# Shaping a minibinder against a heme-binding protein

The target was a heme-binding protein, or possibly one domain of it.

Target sequence: MSTTAVTPLTTQDAEALVTAAHHAAEAAGVTVSVTVLDAGGHLLAFRRDDRAVLISGETSTRKAYTALQLNAPTADLVDAVQPGGLFHTLPTALDRPLLFLAGGVPVHREGRLIGAIGVGGGAPDQDHGFASAAVRALA

Starting 74-residue minibinder: DEEERRRRRRAMRFARELAREAEELEKRVSNPRDRRRLRSGARLVLRAAEGGSPLFEVIVRLFERFMRRLRRRR

Backbone model:
Amino acid sequence: MSTTAVTPLTTQDAEALVTAAHHAAEAAGVTVSVTVLDAGGHLLAFRRDDRAVLISGETSTRKAYTALQLNAPTADLVDAVQPGGLFHTLPTALDRPLLFLAGGVPVHREGRLIGAIGVGGGAPDQDHGFASAAVRALA
Amino acid sequence: DEEERRRRRRAMRFARELAREAEELEKRVSNPRDRRRLRSGARLVLRAAEGGSPLFEVIVRLFERFMRRLRRRR
């Protein structure tokens, strides 16, 4: 038996997540970038809509990384890192940049963290919705 | 890889214990904002441990400091 064995996030999974997030954004009339990272934080898939603002590629990646490292949607973390928040020093805690802005969502399989998706380019709450829709569609 | 699994198990045990302490402390805290911060902070500690977060020790340190402040308020 393997208590740690769960199917890792595959390239096919990552492509499906990217497609689903872009589909949700297109339905809302929003152009985005989408990043999918595996459990180790390595890039599995990325796609930027040709018309998405250029910084959205970087923000989508940082949101995915942040969601992965904290195992939580970045939408849930925004208040905690504000001045006066319990975790206000977290944004500068790692060398690799974090971004505490909605749009990053962890991906789980059988209750285990297998990766994360990040969406940038829309309003933060829209980006969160697109990322969440993609995760729900993955099943 | 085996060492990573052991590290995660230790982190999870510690996180669960800290969450239990936070739950007990919440019973003595009347300020609604502080009670909410205890619950959300404990949840984050658990999620960071579960995910093997490189931020786990920083999160624990910050949460423990917060808990110590609440305990001193009587």

The site combined a hydrophobic patch (target Leu70, Leu77, Leu86, Phe87, Leu90 and Leu94) with a polar edge at Gln69 and Asn71. The binder covered it with its second and third helices and the loop between them. All structures and binding outcomes here were predicted by computer, and none was measured at the bench. Each variant was built on and compared with the best design so far, called the template.

## Helix 3 at the hydrophobic patch

Ile59Phe/Leu62Thr replaced two binder residues lying against target Phe87, with Ile59 also reaching Leu90. The calculation strongly disfavored the pair. No reliable binding pose emerged, so crowding by the new ring could not be told apart from loss of the leucine's packing.

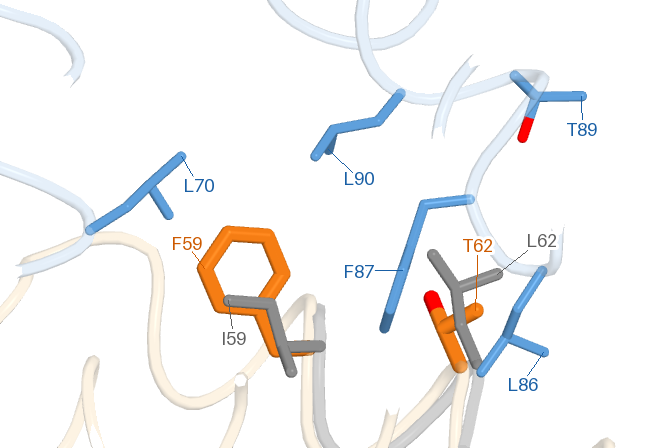
Ile59Phe/Leu62Thr near target Phe87 and Leu90, with old side chains gray, new ones orange and target residues blue. Only one of the repeated predictions is pictured each time, with dashes for its possible hydrogen bonds; the discussion ignores those that don't recur across predictions.

Val58His altered a residue that only grazed target Leu90 and Ala93. This variant was expected to be a stronger binder and became the template. The histidine rested on Leu90 and hydrogen-bonded to target Thr89, suggesting that its longer, polar side chain bridged a gap valine could not.

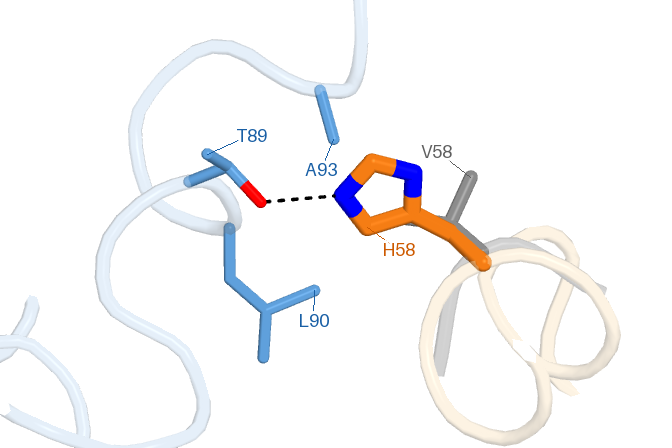
Val58His beside target Thr89, Leu90 and Ala93.

## Helix 2 and the connecting loop

In Arg37Asn/Leu44Phe, the arginine had hydrogen-bonded to the backbone of target Gly84, and the leucine had nestled among Leu70, Leu77 and Phe87. A much weaker binder was predicted. It could not be placed with confidence; asparagine may have been too short, phenylalanine too bulky, or both.

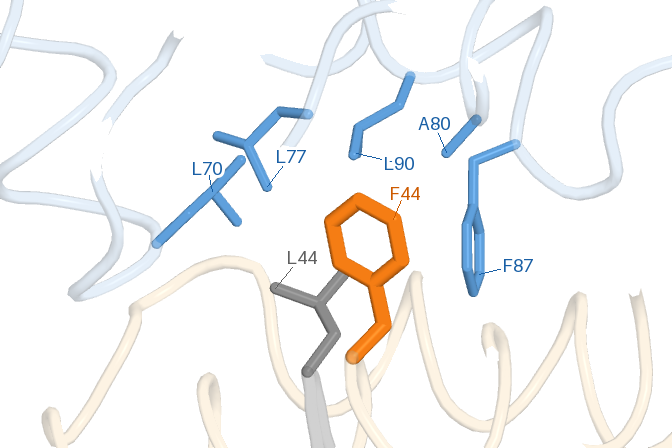
Leu44Phe among target Leu70, Leu77 and Phe87.

Arg47Ile/Ser53Thr faced the polar edge. Binder Arg47 had hydrogen-bonded to target Asn71 and touched Ala72, while Ser53 in the loop had bonded to the backbone of target Gln69. These changes were heavily disfavored, leaving no dependable pose. Isoleucine's side chain cannot hydrogen-bond, and threonine's extra methyl might have crowded the loop, but neither effect was isolated.

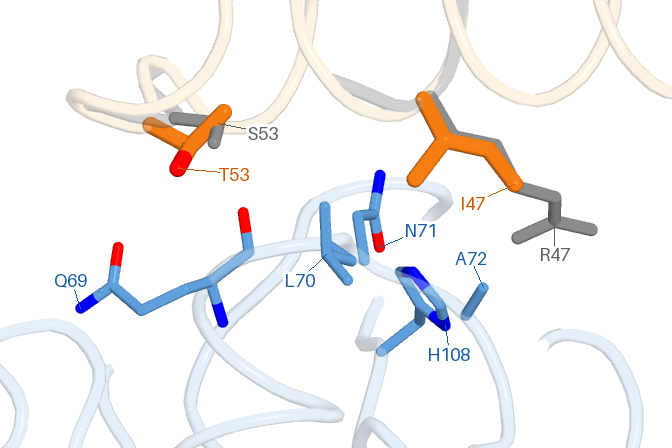
Arg47Ile/Ser53Thr laid onto the earlier design's pose, near target Gln69, Asn71 and Ala72.

## Around target Phe87 and Leu70

Leu62Asp put an acid where a helix 3 leucine had leaned on target Phe87. The calculation favored it, and it was carried forward. Asp62 still touched Phe87 and added a hydrogen bond to target Thr89, against which binder His58 now also packed. The position apparently lay on the patch's rim, where a carboxylate could pair with a hydroxyl.

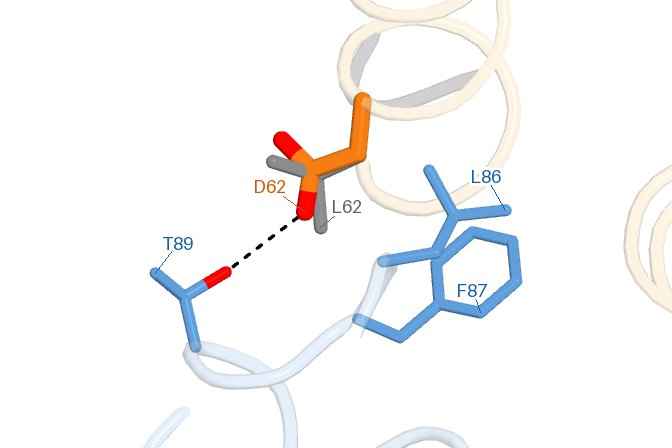
Leu62Asp with target Leu86, Phe87 and Thr89.

Ser40Gln/Ala48Val changed helix 2, where Ser40 had no consistent partner and Ala48 just brushed target Leu70. Stronger binding was expected, so both changes entered the template. Val48 now sat against Leu70, while Gln40 made no lasting contact. The valine plausibly filled a small hydrophobic gap, although it was never tried alone.

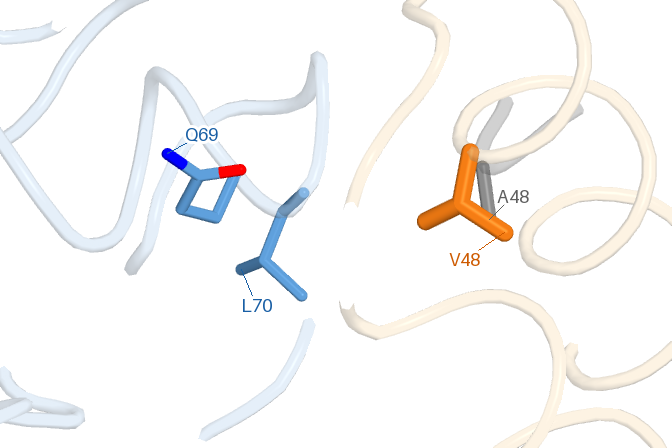
Ala48Val next to target Gln69 and Leu70.

Arg37Leu replaced the helix 2 arginine that bonded to the backbone of target Gly84. The variant was disfavored. Leu37 found target Leu86 instead, but that nonpolar contact apparently did not repay the lost hydrogen bond.

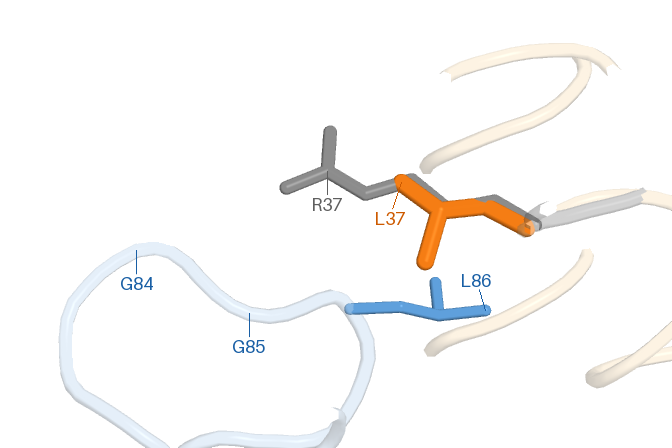
Arg37Leu by target Gly84, Gly85 and Leu86.

Asp62Phe exchanged the aspartate that touched target Phe87 and bonded to Thr89. The result was expected to bind far more weakly. The ring lay against target Leu86 and Phe87, and helix 2 gained contacts, but the aspartate's hydrogen bond was gone. Binder Leu44, Pro54 and Leu55 also lost target Leu77, Leu94 and Gln69, respectively, suggesting that bulk at the rim had shifted the binder.

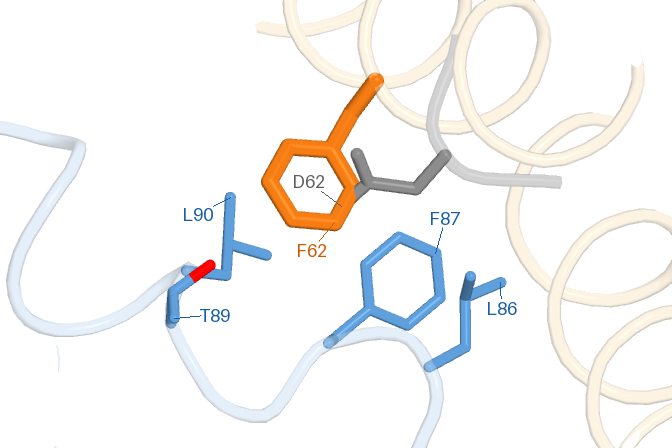
Asp62Phe with target Leu86, Phe87 and Thr89.

Leu44Met changed the helix 2 residue seated among target Leu70, Leu77 and Phe87. A weaker binder was predicted. Methionine kept the same partners, so the contacts did not explain the result; perhaps branched leucine fitted more snugly than a flexible chain.

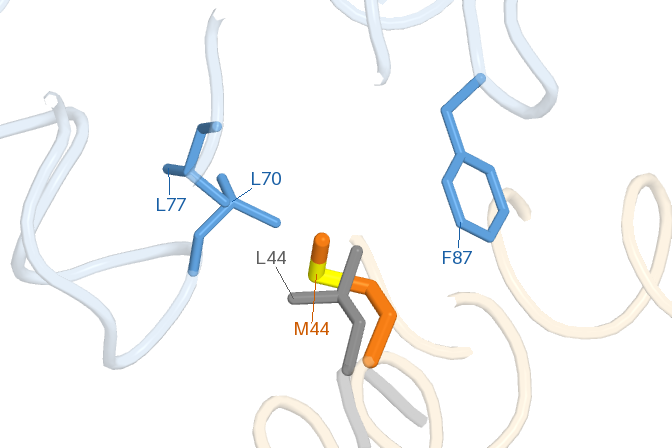
Leu44Met among target Leu70, Leu77 and Phe87.

## The loop at target Gln69

Ser53Ala removed the hydroxyl from a serine that, in this template, lay against target Gln69 and hydrogen-bonded to its backbone and side chain. It was strongly disfavored. Alanine still touched Gln69 but formed neither bond, and neighboring Pro54 lost target Leu94. The hydroxyl probably held the binder's loop in place.

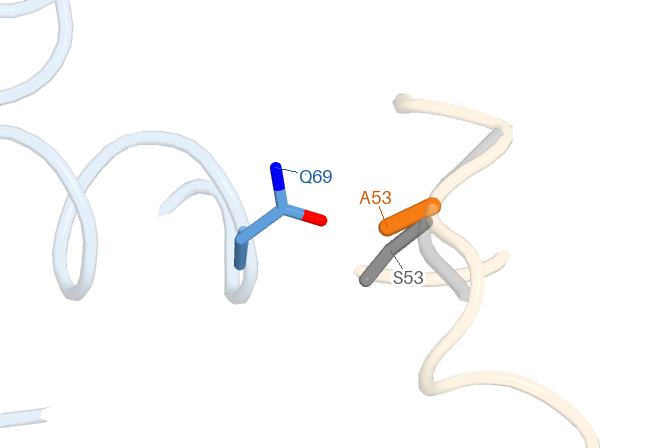
Ser53Ala beside target Gln69.

## Facing target Leu86 and Phe87

Ile59Gln/Phe63Thr made two helix 3 positions polar: Ile59 had covered target Phe87 and Leu90, and Phe63 had covered Leu86. Much weaker binding was expected. Gln59 kept the isoleucine's partners, Thr63 merely skimmed Phe87, and binder Leu44 lost target Leu77. Placing an amide against nonpolar groups and removing the ring could each have been costly.

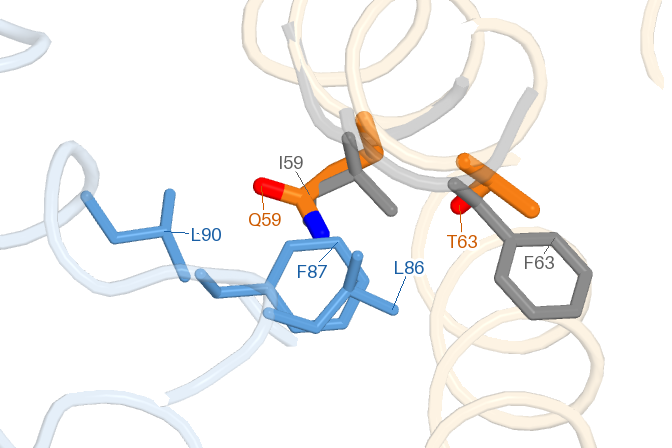
Ile59Gln/Phe63Thr opposite target Leu86, Phe87 and Leu90.

Gly41Phe added a ring to helix 2 where glycine had scarcely met target Leu86 and Phe87. The calculation disfavored this by a wide margin. Phe41 engaged both residues, but binder Leu55 lost target Leu90 and binder Phe63 lost Leu86, as though the ring had wedged helix 3 away.

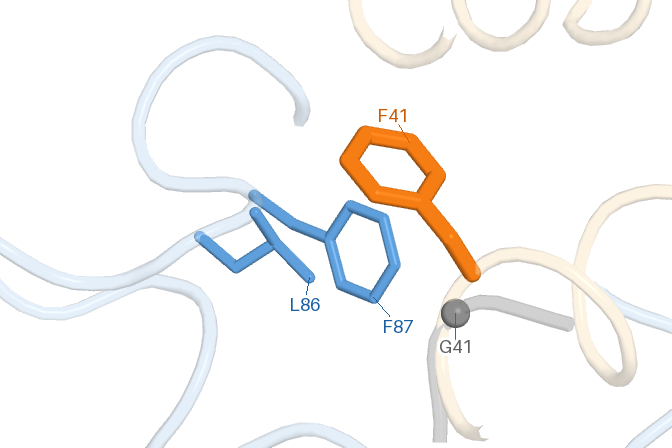
Gly41Phe facing target Leu86 and Phe87.

Gly41Met put a more flexible side chain at the same lightly touching position. It too was expected to be a far weaker binder. Met41 reached target Leu86 and Phe87, while binder Leu55 lost Leu90 and His58 came away from target Thr89. Together, these variants suggested that glycine's small size let the helices sit close to the target.

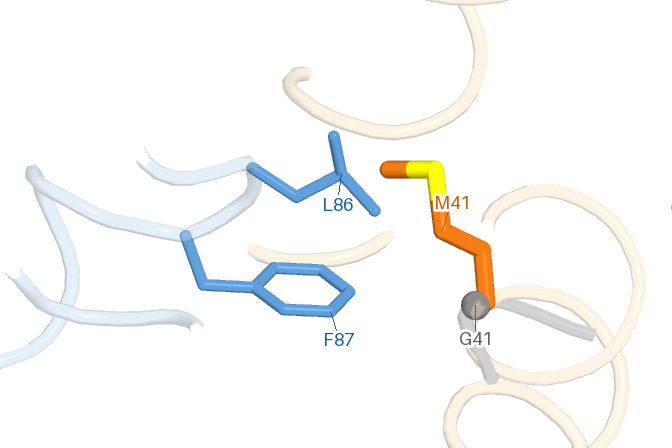
Gly41Met facing target Leu86 and Phe87.

## Between the polar edge and the patch

Glu50Ala trimmed a helix 2 glutamate in only marginal contact with target Asn71. The calculation was essentially indifferent, and the template kept Glu50. Alanine remained just as peripheral, and although binder Arg47 gained a hydrogen bond to the Asn71 backbone, the side chain at 50 seemed to matter little.

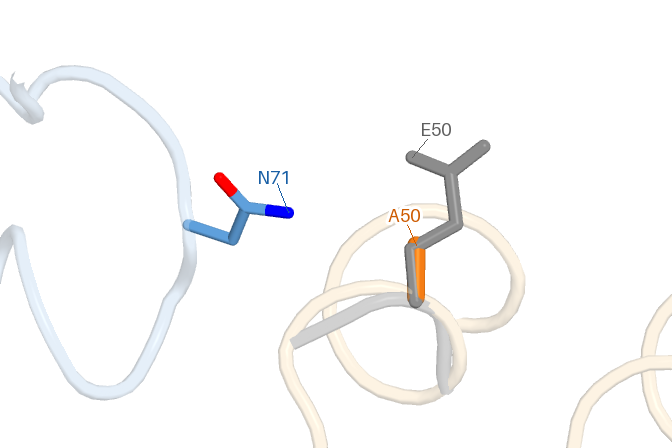
Glu50Ala near target Asn71.

Ile59Val/Met67Ile altered helix 3, where Ile59 touched target Phe87 and Leu90 and Met67 had no regular partner. The pair was favored and became the template. Val59 retained only Phe87, Ile67 stayed out of the interface, and binder Arg37 gained packing against target Leu86. A smaller nonpolar residue at 59 may have eased the fit, though an indirect effect of Ile67 was also possible.

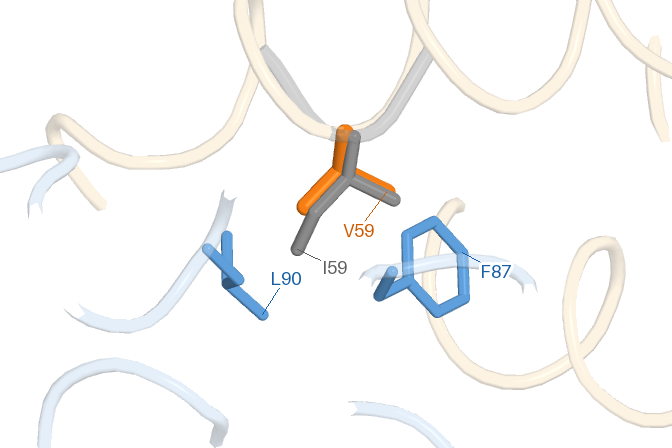
Ile59Val with target Phe87 and Leu90.

Gln40Asn/Gly51Ile changed two glancing contacts on helix 2: Gln40 with target Asp76, Ala80 and Leu86, and Gly51 with Asn71 and Leu113. This variant was expected to bind more weakly. Asn40 had no stable partner, whereas Ile51 pressed against target Gln69, Asn71 and Leu113, and binder Glu50 bonded to Asn71. However, binder Ser53 lost its packing and side-chain bond with Gln69, and Arg37 lost Leu86, which may have outweighed the gains.

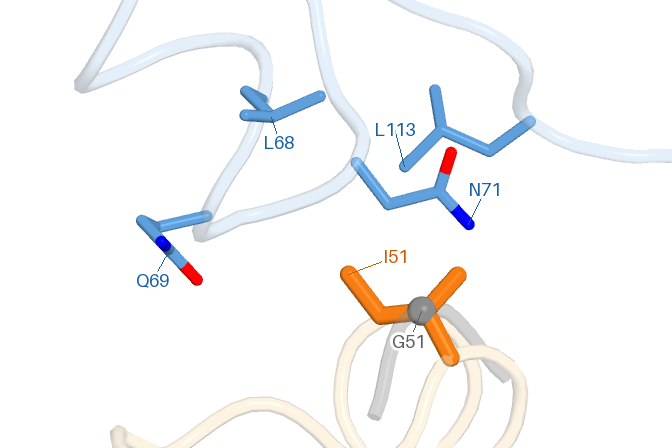
Gly51Ile near target Gln69, Asn71 and Leu113.

## The start of helix 3

Arg37Val/Leu55Trp replaced the arginine contacting target Gly84 and Leu86, and the leucine lodged among target Gln69, Leu90 and Leu94. The calculation strongly disfavored it. No convincing complex formed; valine's side chain could not supply the arginine's hydrogen bond, and tryptophan may have been too large for the leucine's space.

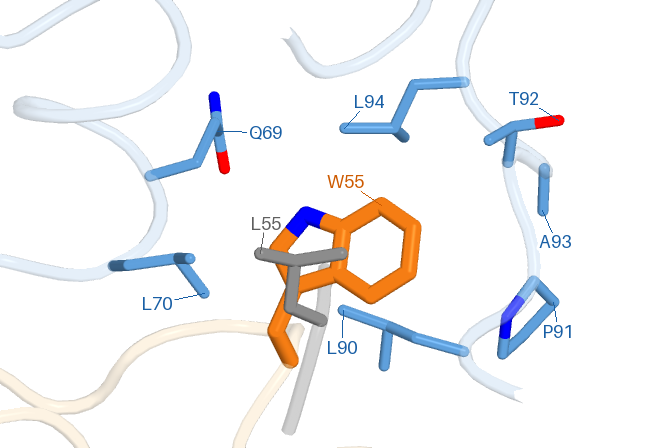
Leu55Trp among target Gln69, Leu90 and Leu94.

Leu55Phe/Asp62Tyr substituted aromatics for that same leucine and for the aspartate contacting target Phe87 and Thr89. A much weaker binder was expected. Phe55 traded target Leu90 for Leu70 and Leu98, while Tyr62 touched Phe87 and Leu90 and still bonded to Thr89. Elsewhere, binder Leu44 lost target Leu77 and Ser53 loosened its hold on Gln69, so the added bulk probably disturbed the overall fit.

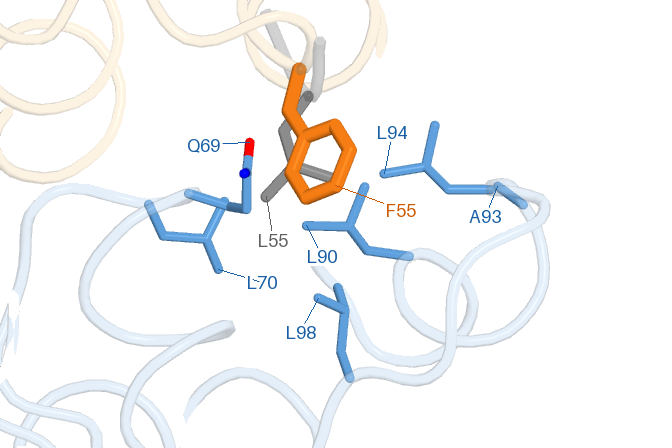
Leu55Phe with target Gln69, Leu70, Leu90, Leu94 and Leu98.

## The interface as a whole

The best design carried Ser40Gln/Ala48Val/Val58His/Ile59Val/Leu62Asp/Met67Ile. It had a confidently predicted interface and was expected to be a far stronger binder than the starting design.

Final sequence: DEEERRRRRRAMRFARELAREAEELEKRVSNPRDRRRLRQGARLVLRVAEGGSPLFEHVVRDFERFIRRLRRRR

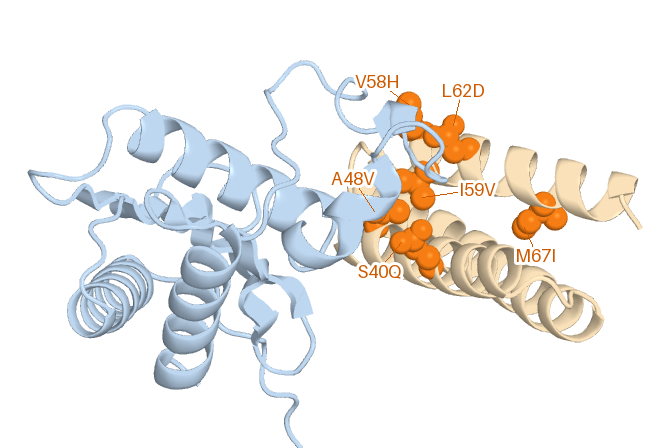
The final complex, with the target pale blue, the binder pale orange and side chains that differ from the start as orange spheres.

Against this target, the predictions favored a center of modest aliphatic side chains: binder Leu44 on target Leu77 and Phe87, Val48 on Leu70, Leu55 on Leu90 and Leu94, and Val59 on Phe87. Binder Pro54 added packing against Gln69 and Leu94, while Phe63 and Phe66 covered target Leu86. Around that center they favored hydrogen-bonding residues: binder Arg37 to the Gly84 backbone, Ser53 to Gln69, His58 and Asp62 to Thr89, and Arg47 at Asn71, with a salt bridge to target Asp76.

They disfavored removing the hydrogen bonds at binder positions 37 and 53, putting methionine at 44, and placing large side chains at 41 or 62. Aromatics at 44, 55 or 59 and polar residues at 59 and 63 also fared badly, though only in paired changes. Extra local packing was generally disfavored when it cost the established contacts with target Gln69 or Thr89.